# Designing a minibinder against ThiN

The target was the archaeal phosphomethylpyrimidine kinase / thiamin-phosphate synthase ThiN.

Target sequence: MKVSAFEVASRYVYPSLRRRLVQVLREKGLKQDEIAELLHITQSAVSRYLKKDRGALIDVEQFKDIDEKVKEIAEWVIEERPSEYEIHKSLVKLTLEMLGKGYVCNFHSLIDPTLNPKECNVCLELFS

Starting binder: MSESFELELSEEEVKKLLKKILETIEKVAKELGAKDYEINVQKYKGKESYVKLHGNLVNISIPGYPIQVYVEDKEVARKIAEEVVKVMREAQ

In silico complex, binder last:
């Protein structure tokens, strides 16, 4: 194994969830500066998340249960205007949920061909 | 549980198998009264075909389509895996 679960989480899963959250807020009609304010990030970061072809990010939309939770986070962000740390906690929790449900294992094997997803149970055991 | 398969299927045959697998999952879940379950289908390049059961998760791979089934009742997960294995064996 050449790419750890932590690297997969930090480089691929968490940014993919953040991108999806930005997309959902944009789809709800918020402008990029409003999204930046709500998420406590720069407008240039919002712009980068909305660009197509952002490398090897995970298409979160394919995971219906996860995507519904991102939509719930978006509504919560709009209604309650939580702190940067509360948003961060929510995205970390959802990152670990994707790992614990085995949703990332096939993607992990694409970026680390030495990992066999049939045999690896690490995230399933640790985060379920 | 883990079982591997050698599938030599056309694109059309893979889509028929995918449909049959999804129908099988839904049939078993309904027959056993499963309440909260998720079926996720992706389209990724993959090399191996397999069925893997671990706790509440059934990971299924057919050419180009990883499928995850997550269900609260581990007995339902086990039965789904067993029935999907039968479907995969027939396609071999």

All structures and binding effects here are model predictions, and experiments might show otherwise.

## Strand 2 and the target around F63

Trial 1 made four edits to the binder: S to D at position 2, N to T at 40, Q to L at 42 and H to N at 54. With these, it was predicted to bind less tightly than the starting design, which remained the incumbent. On the binder's second strand, N40 had hydrogen-bonded to the target's Y103 and K64 backbone, and both N40 and Q42 had rested against F63. Binder H54 had lain against target N121 and L124, while S2 only grazed K118. The variant could not be placed reliably, and no single edit could be blamed.

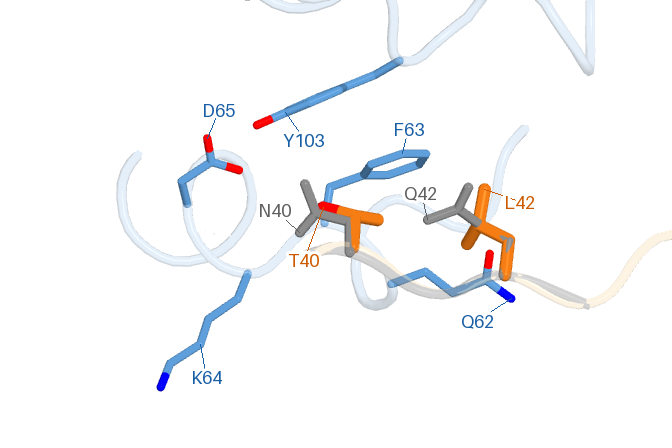
N to T at position 40 and Q to L at 42, laid onto the earlier pose near target F63, K64 and Y103, with old side chains gray, new ones orange and target residues blue. These views use one predicted model apiece and draw its polar contacts as dashes; a bond that most other predictions lack is treated as absent in the text.

Trial 2 changed N to K at position 40 and K to E at 43. The pair was expected to make the binder less potent than the incumbent. Its placement was again uncertain. Binder K43, in a loop, had only brushed target Q62, so suspicion fell more on position 40. An amide can both donate and accept hydrogen bonds, whereas lysine is longer, charged and only a donor.

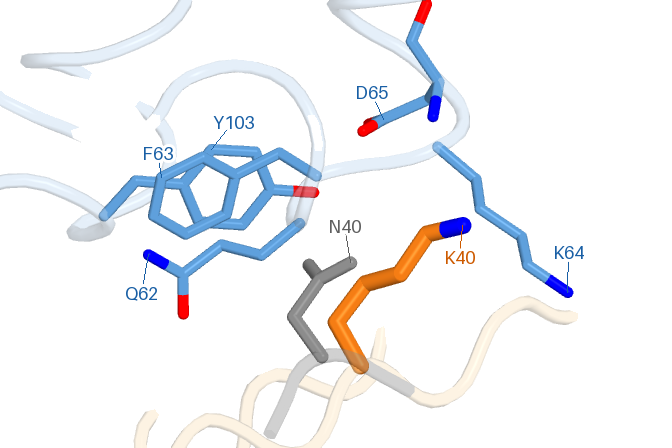
N to K at position 40, with target F63, K64, D65 and Y103.

## Contacts with the target's K118 and K101

Trial 3 changed S to Q at position 4, and the modelled complex formed less readily. Serine on the binder's first strand had hydrogen-bonded to target K118, but with glutamine no dependable binding arrangement emerged. Both side chains can accept a hydrogen bond, so the spacing may have suited the shorter one.

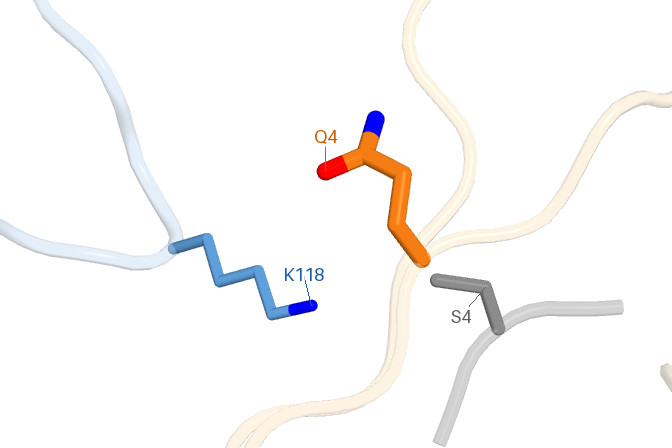
S to Q at position 4, beside target K118.

Trial 4 installed L to E at position 57, giving a binder predicted to be inferior. Leucine on strand 4 had nestled against target K101 and L124, and the glutamate variant had no trustworthy pose. A nearby lysine might seem to invite an acid, but lysine also offers a long hydrocarbon stem. The result suggested that this site favored nonpolar contact over a possible salt bridge.

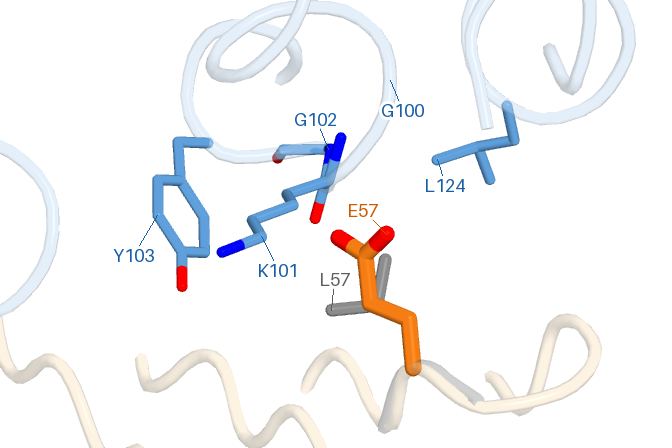
L to E at position 57, laid onto the earlier pose near target K101 and L124.

## The target helix around Y103

Trial 5 combined I to V at position 39, K to P at 45, N to M at 59 and Q to N at 68. With these edits, the binder appeared in the model to bind more tightly, and it became the incumbent. Binder N59 had hardly reached target G102, whereas M59 settled against C105, a reasonable partner for a flexible, nonpolar side chain. Binder P45 leaned on target L110, which lysine had only skimmed. N68 kept the contact that glutamine had made with target Y103, and neither residue at position 39 steadily touched the target. Added nonpolar packing was a plausible explanation, though the four edits shared the credit.

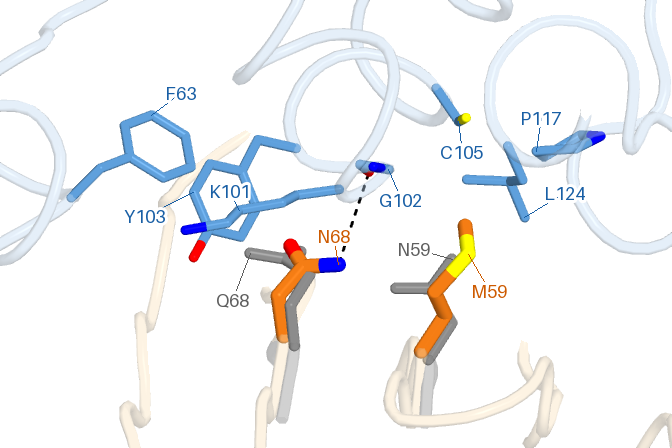
Q to N at position 68 and N to M at 59, with target G102, Y103 and C105.

Trial 6 changed Y to T at position 70, on strand 5. This was predicted to make the binder more potent, and the edit was carried forward. The tyrosine, which had originally rested on target K101, now merely grazed Y103, and threonine made only glancing contact with both. Elsewhere, binder N40 gained a hydrogen bond to target D65, and M59 closed onto G102. Removing a bulky ring that contributed little may have let the rest of the sheet settle.

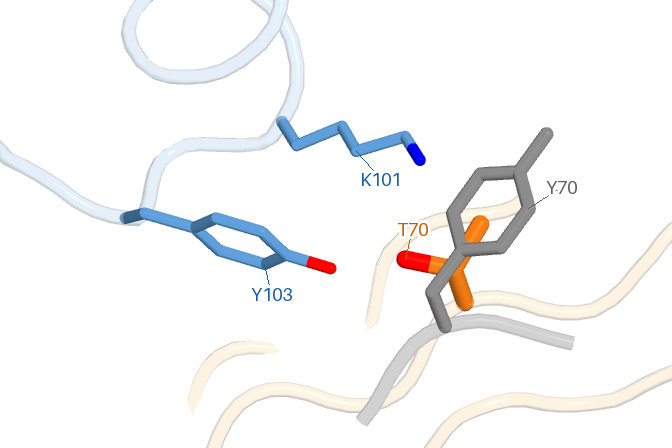
Y to T at position 70, near target K101 and Y103.

## Strands 2 and 3 across the target surface

Trial 7 paired N to L at position 40 with K to R at 52, and the complex was predicted to form far less readily. The model found no convincing placement. Leucine could supply none of N40's side-chain hydrogen bonds. Binder K52, on strand 3, had lain along target K118 and hydrogen-bonded to N121 and the backbones of P117 and C120. Arginine keeps the charge, but its broad, flat tip may not fit a site arranged around lysine's compact amino group. Either edit could have caused the loss.

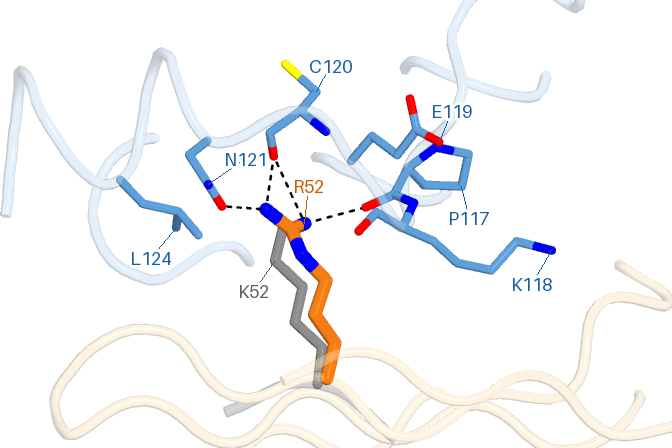
K to R at position 52, with target P117, K118, C120 and N121.

Trial 8 installed Y to I at position 44 and K to E at 52, yielding what was expected to be a far inferior binder. Y44, in the loop after strand 2, had covered target F107 and L110. Isoleucine remained nonpolar, but glutamate reversed the charge at 52 and could not donate hydrogen bonds to backbone carbonyls. That was the likelier problem, although the variant's uncertain pose could not confirm it.

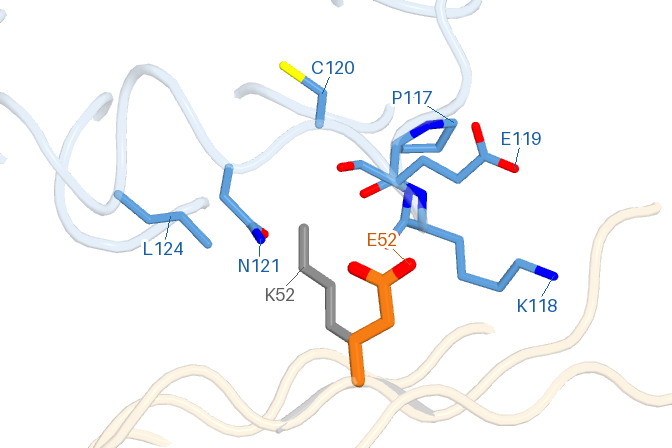
K to E at position 52, laid onto the earlier pose near target P117, K118, C120 and N121.

Trial 9 changed E to D at position 38, Q to I at 42, K to R at 52 and L to E at 57. With these, the binder was computed to bind much less tightly. No reliable complex was obtained. Binder E38 had sat against target D65 despite their like charges, and aspartate kept that charge. Q42 had contacted target Q62 and F63. The set also disturbed the K52 hydrogen bonds and repeated the edit beside target K101 that had been unfavorable alone, so the edits at 38 and 42 could not be judged.

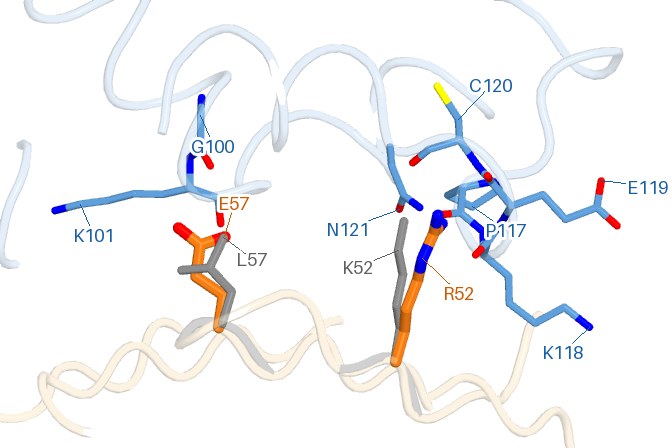
K to R at position 52 and L to E at 57, laid onto the earlier pose near target K101, P117, C120 and N121.

Trial 10 combined N to L at position 40, K to E at 43, Y to F at 44 and Y to L at 50. These were predicted to leave the binder far less potent than the incumbent. Binder Y50 had done two jobs, hydrogen-bonding to target N106 and packing against P117 and K118. Leucines at 40 and 50 therefore removed hydrogen-bonding groups from two separate patches, a possible reason why the model could not seat this variant. The smaller changes at the target's Q62 and at F107 and L110 could not be assessed separately.

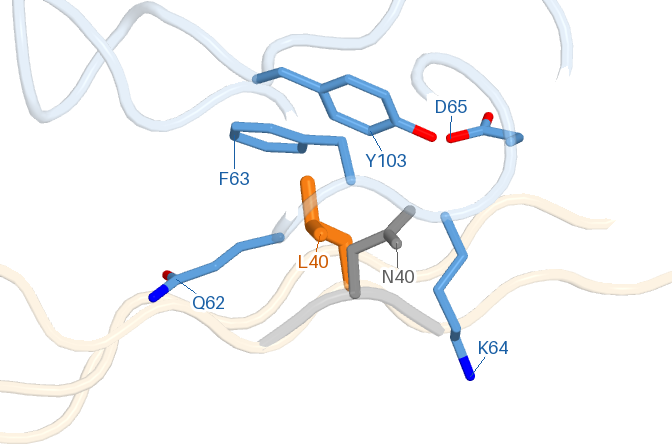
N to L at position 40, laid onto the earlier pose near target K64, D65 and Y103.

Trial 11 changed V to Y at position 39 and H to S at 54, and the modelled complex formed less readily. Position 39 still made no steady contact. The histidine ring had spanned target N121 and L124, whereas serine scarcely reached L124. Binder K52 gained a hydrogen bond to the target's K118 backbone, but N40 lost its bond to D65. The reduced coverage at 54 was the most direct explanation, though not a proven one.

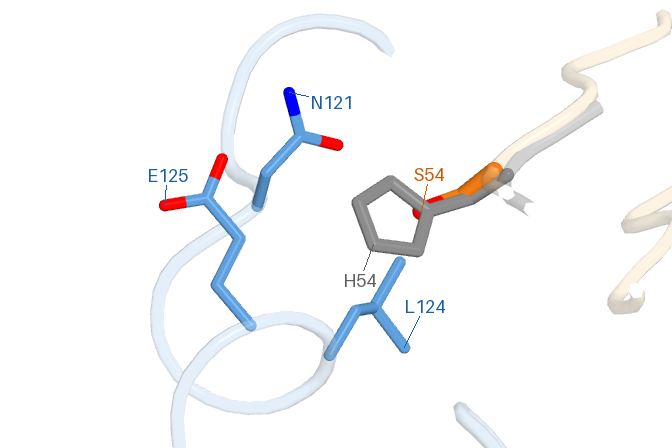
H to S at position 54, with target N121 and L124.

## The loop facing F107 and L110

Trial 12 installed Y to L at position 44 and L to I at 57. The result was predicted to be a far superior binder and became the incumbent. L44 kept tyrosine's contacts with target F107 and L110 and added N106, while I57 rested on K101 as leucine had. Binder S61 gained a hydrogen bond to target N106, and M59 lost contact with G102. A compact leucine may have fitted the helix surface better than an aromatic ring, but neither edit was tested alone.

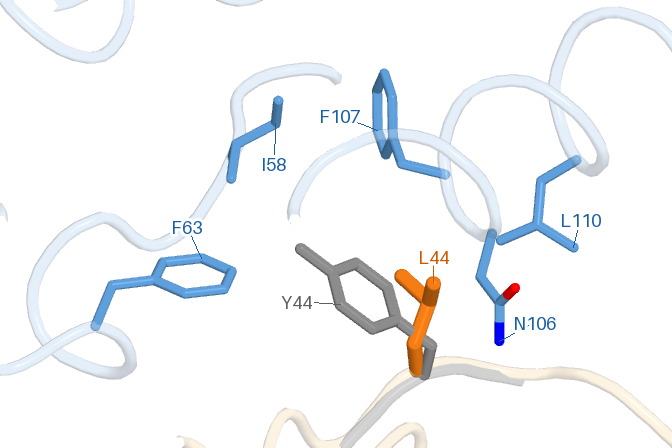
Y to L at position 44, with target N106, F107 and L110.

Trial 13 changed S to D at position 2 and L to K at 44. With this pair, the binder appeared in the model to bind much less tightly. Its position on the target became uncertain. Since binder S2 had been peripheral, the likelier cause was a charged side chain facing the nonpolar F107 and L110 of the target.

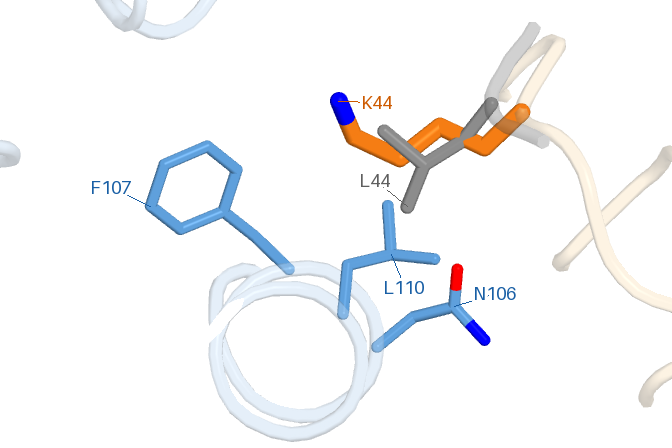
L to K at position 44, with target N106, F107 and L110.

## Strands 3 to 5 and nearby loops

Trial 14 changed Y to H at position 50 and K to Y at 52, which was expected to render the binder far less potent. Binder H50 still touched target K118 but lost the hydrogen bond to N106 and the contact with P117. Y52 lay against target L124 and made none of lysine's hydrogen bonds. Binder H54 also lost contact with target N121, although M59 regained G102. The new packing seemed a poor exchange for the lost polar network.

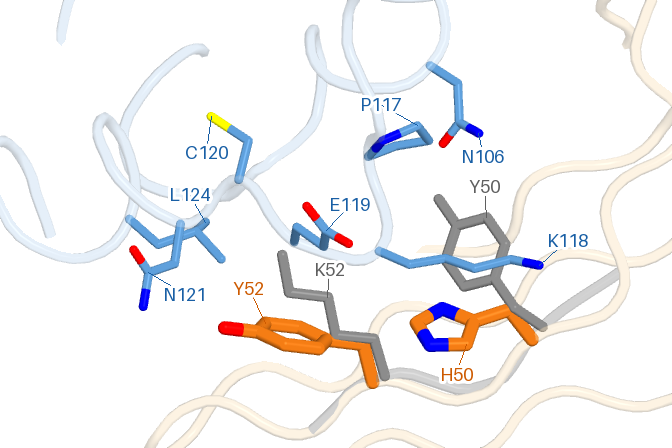
K to Y at position 52 and Y to H at 50, with target N106, P117, K118, N121 and L124.

Trial 15 paired E to R at position 48 with N to L at 68, and the complex was computed to form far less readily. Binder E48 had sat in a loop at the fringe of target N116. N68, besides touching Y103, had by now formed a hydrogen bond to the target's G102 backbone. Leucine is similar in size but cannot make that bond, which may have mattered. With no credible pose, an effect of the charge reversal at 48 could not be excluded.

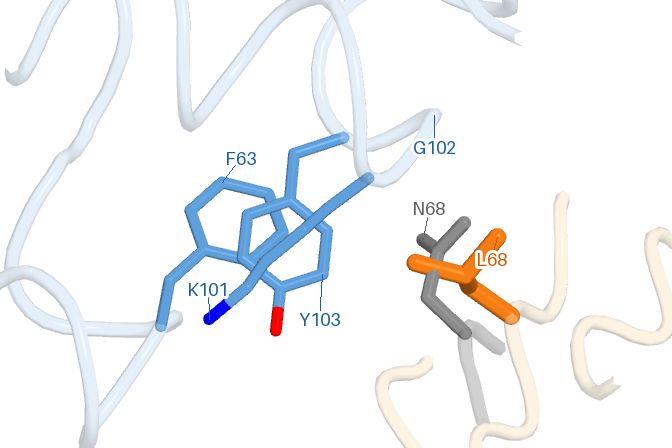
N to L at position 68, with target G102 and Y103.

Trial 16 installed L to F at position 44, P to G at 45, E to D at 48 and M to Y at 59, giving a predicted far inferior binder. The model did not settle on a placement. Rigid rings replaced the binder's L44, against target N106, F107 and L110, and its M59, against C105, and may have crowded that helix. Positions 45 and 48 had made only faint contacts, though glycine could also have loosened the loop.

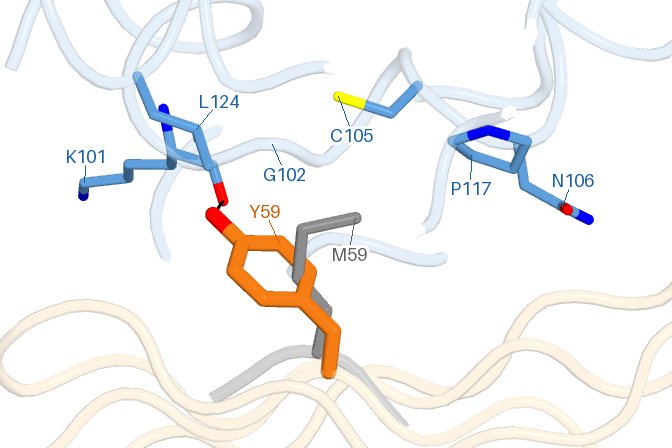
M to Y at position 59, with target G102, C105 and N106.

Trial 17 changed D to S at position 73. With this edit, the binder was predicted to bind about as tightly, and the incumbent was retained. Neither side chain at this loop position steadily contacted the target, consistent with the loss of charge mattering little.

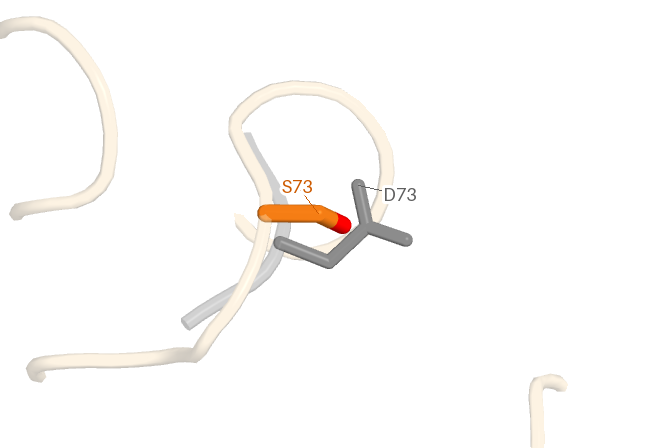
D to S at position 73, with no target residue close enough to be drawn.

## Polar contacts near N106 and Y103

Trial 18 changed P to S at position 66, which was expected to leave the binder about equally potent. Proline on strand 5 had pressed against target N106, and serine hydrogen-bonded to it instead. Binder Y50 gained packing on N106, but hydrogen bonds were lost from binder S61 to N106 and from Q42 to the target's Y103 backbone. The gains and losses seemed to cancel, and the incumbent kept its proline.

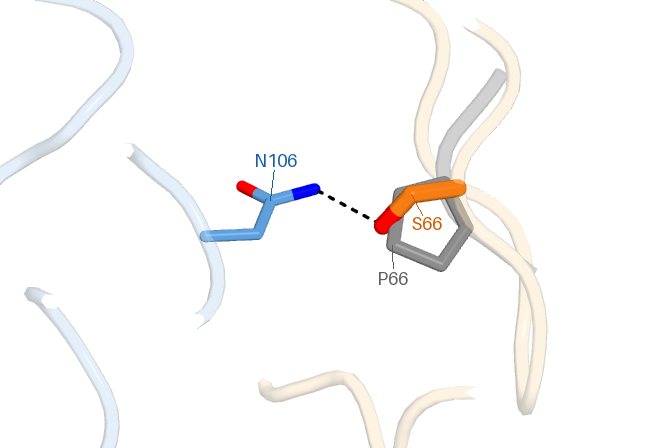
P to S at position 66, beside target N106.

Trial 19 changed N to M at position 40, and the modelled complex formed less readily. Methionine packed against target F63, D65 and Y103 but gave up the hydrogen bonds to D65, Y103 and the K64 backbone. Binder Q42 also lost contact with target Q62. This isolated edit suggested that filling the space was not enough, in keeping with the poorer predictions for variants carrying threonine, lysine or leucine here.

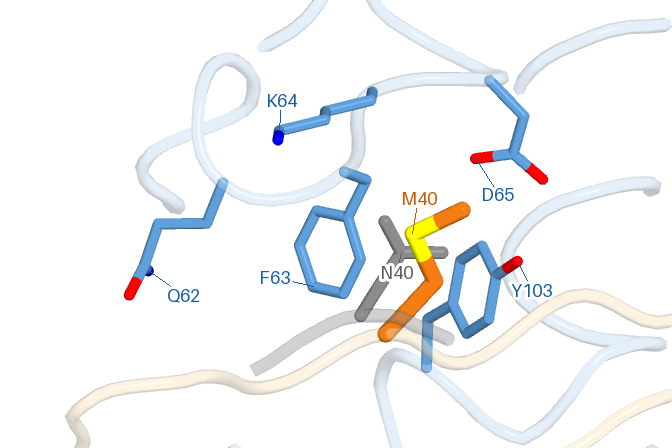
N to M at position 40, with target F63, K64, D65 and Y103.

## The interface as a whole

The best design was the one from trial 12, with a confidently modelled interface and far stronger predicted binding than the start. It carried the edits of trials 5, 6 and 12: V39, L44, P45, I57, M59, N68 and T70.

Final binder: MSESFELELSEEEVKKLLKKILETIEKVAKELGAKDYEVNVQKLPGKESYVKLHGNIVMISIPGYPINVTVEDKEVARKIAEEVVKVMREAQ

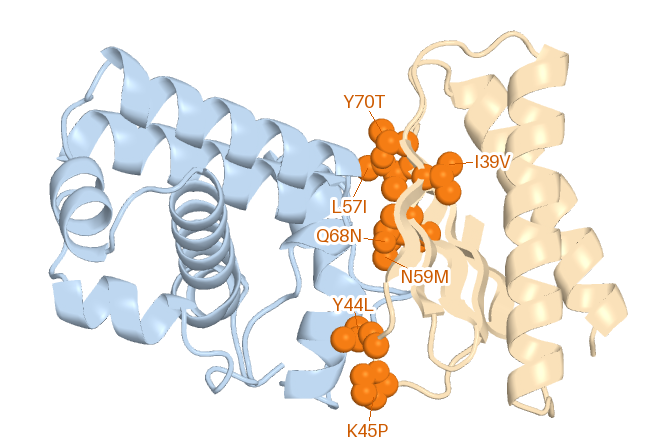
The whole final complex, with the target pale blue, the binder pale orange and side chains that differ from the start as orange spheres.

The predictions favored precisely sized polar side chains at the hydrogen-bonding sites. Binder N40 served the target's K64 backbone, D65 and Y103, with Q42 alongside at Q62 and F63, and S4 met K118. K52 engaged the target's P117 to N121 stretch, Y50 reached N106, and N68 met the G102 backbone. Positions 4 and 40 were supported by single edits, and the others only by combined ones.

Around these, the predictions favored aliphatic side chains: leucine at binder position 44 against target F107 and L110, isoleucine or leucine at 57 against K101, and methionine at 59 against C105. They also favored keeping histidine at 54 over N121 and L124, and the smaller threonine over tyrosine at 70. Positions 66 and 73 tolerated serine. The changes to avoid, on these predictions, were charges at 44 or 57, a longer side chain at 4, and replacement of N40 or K52, even by a residue of similar size or charge.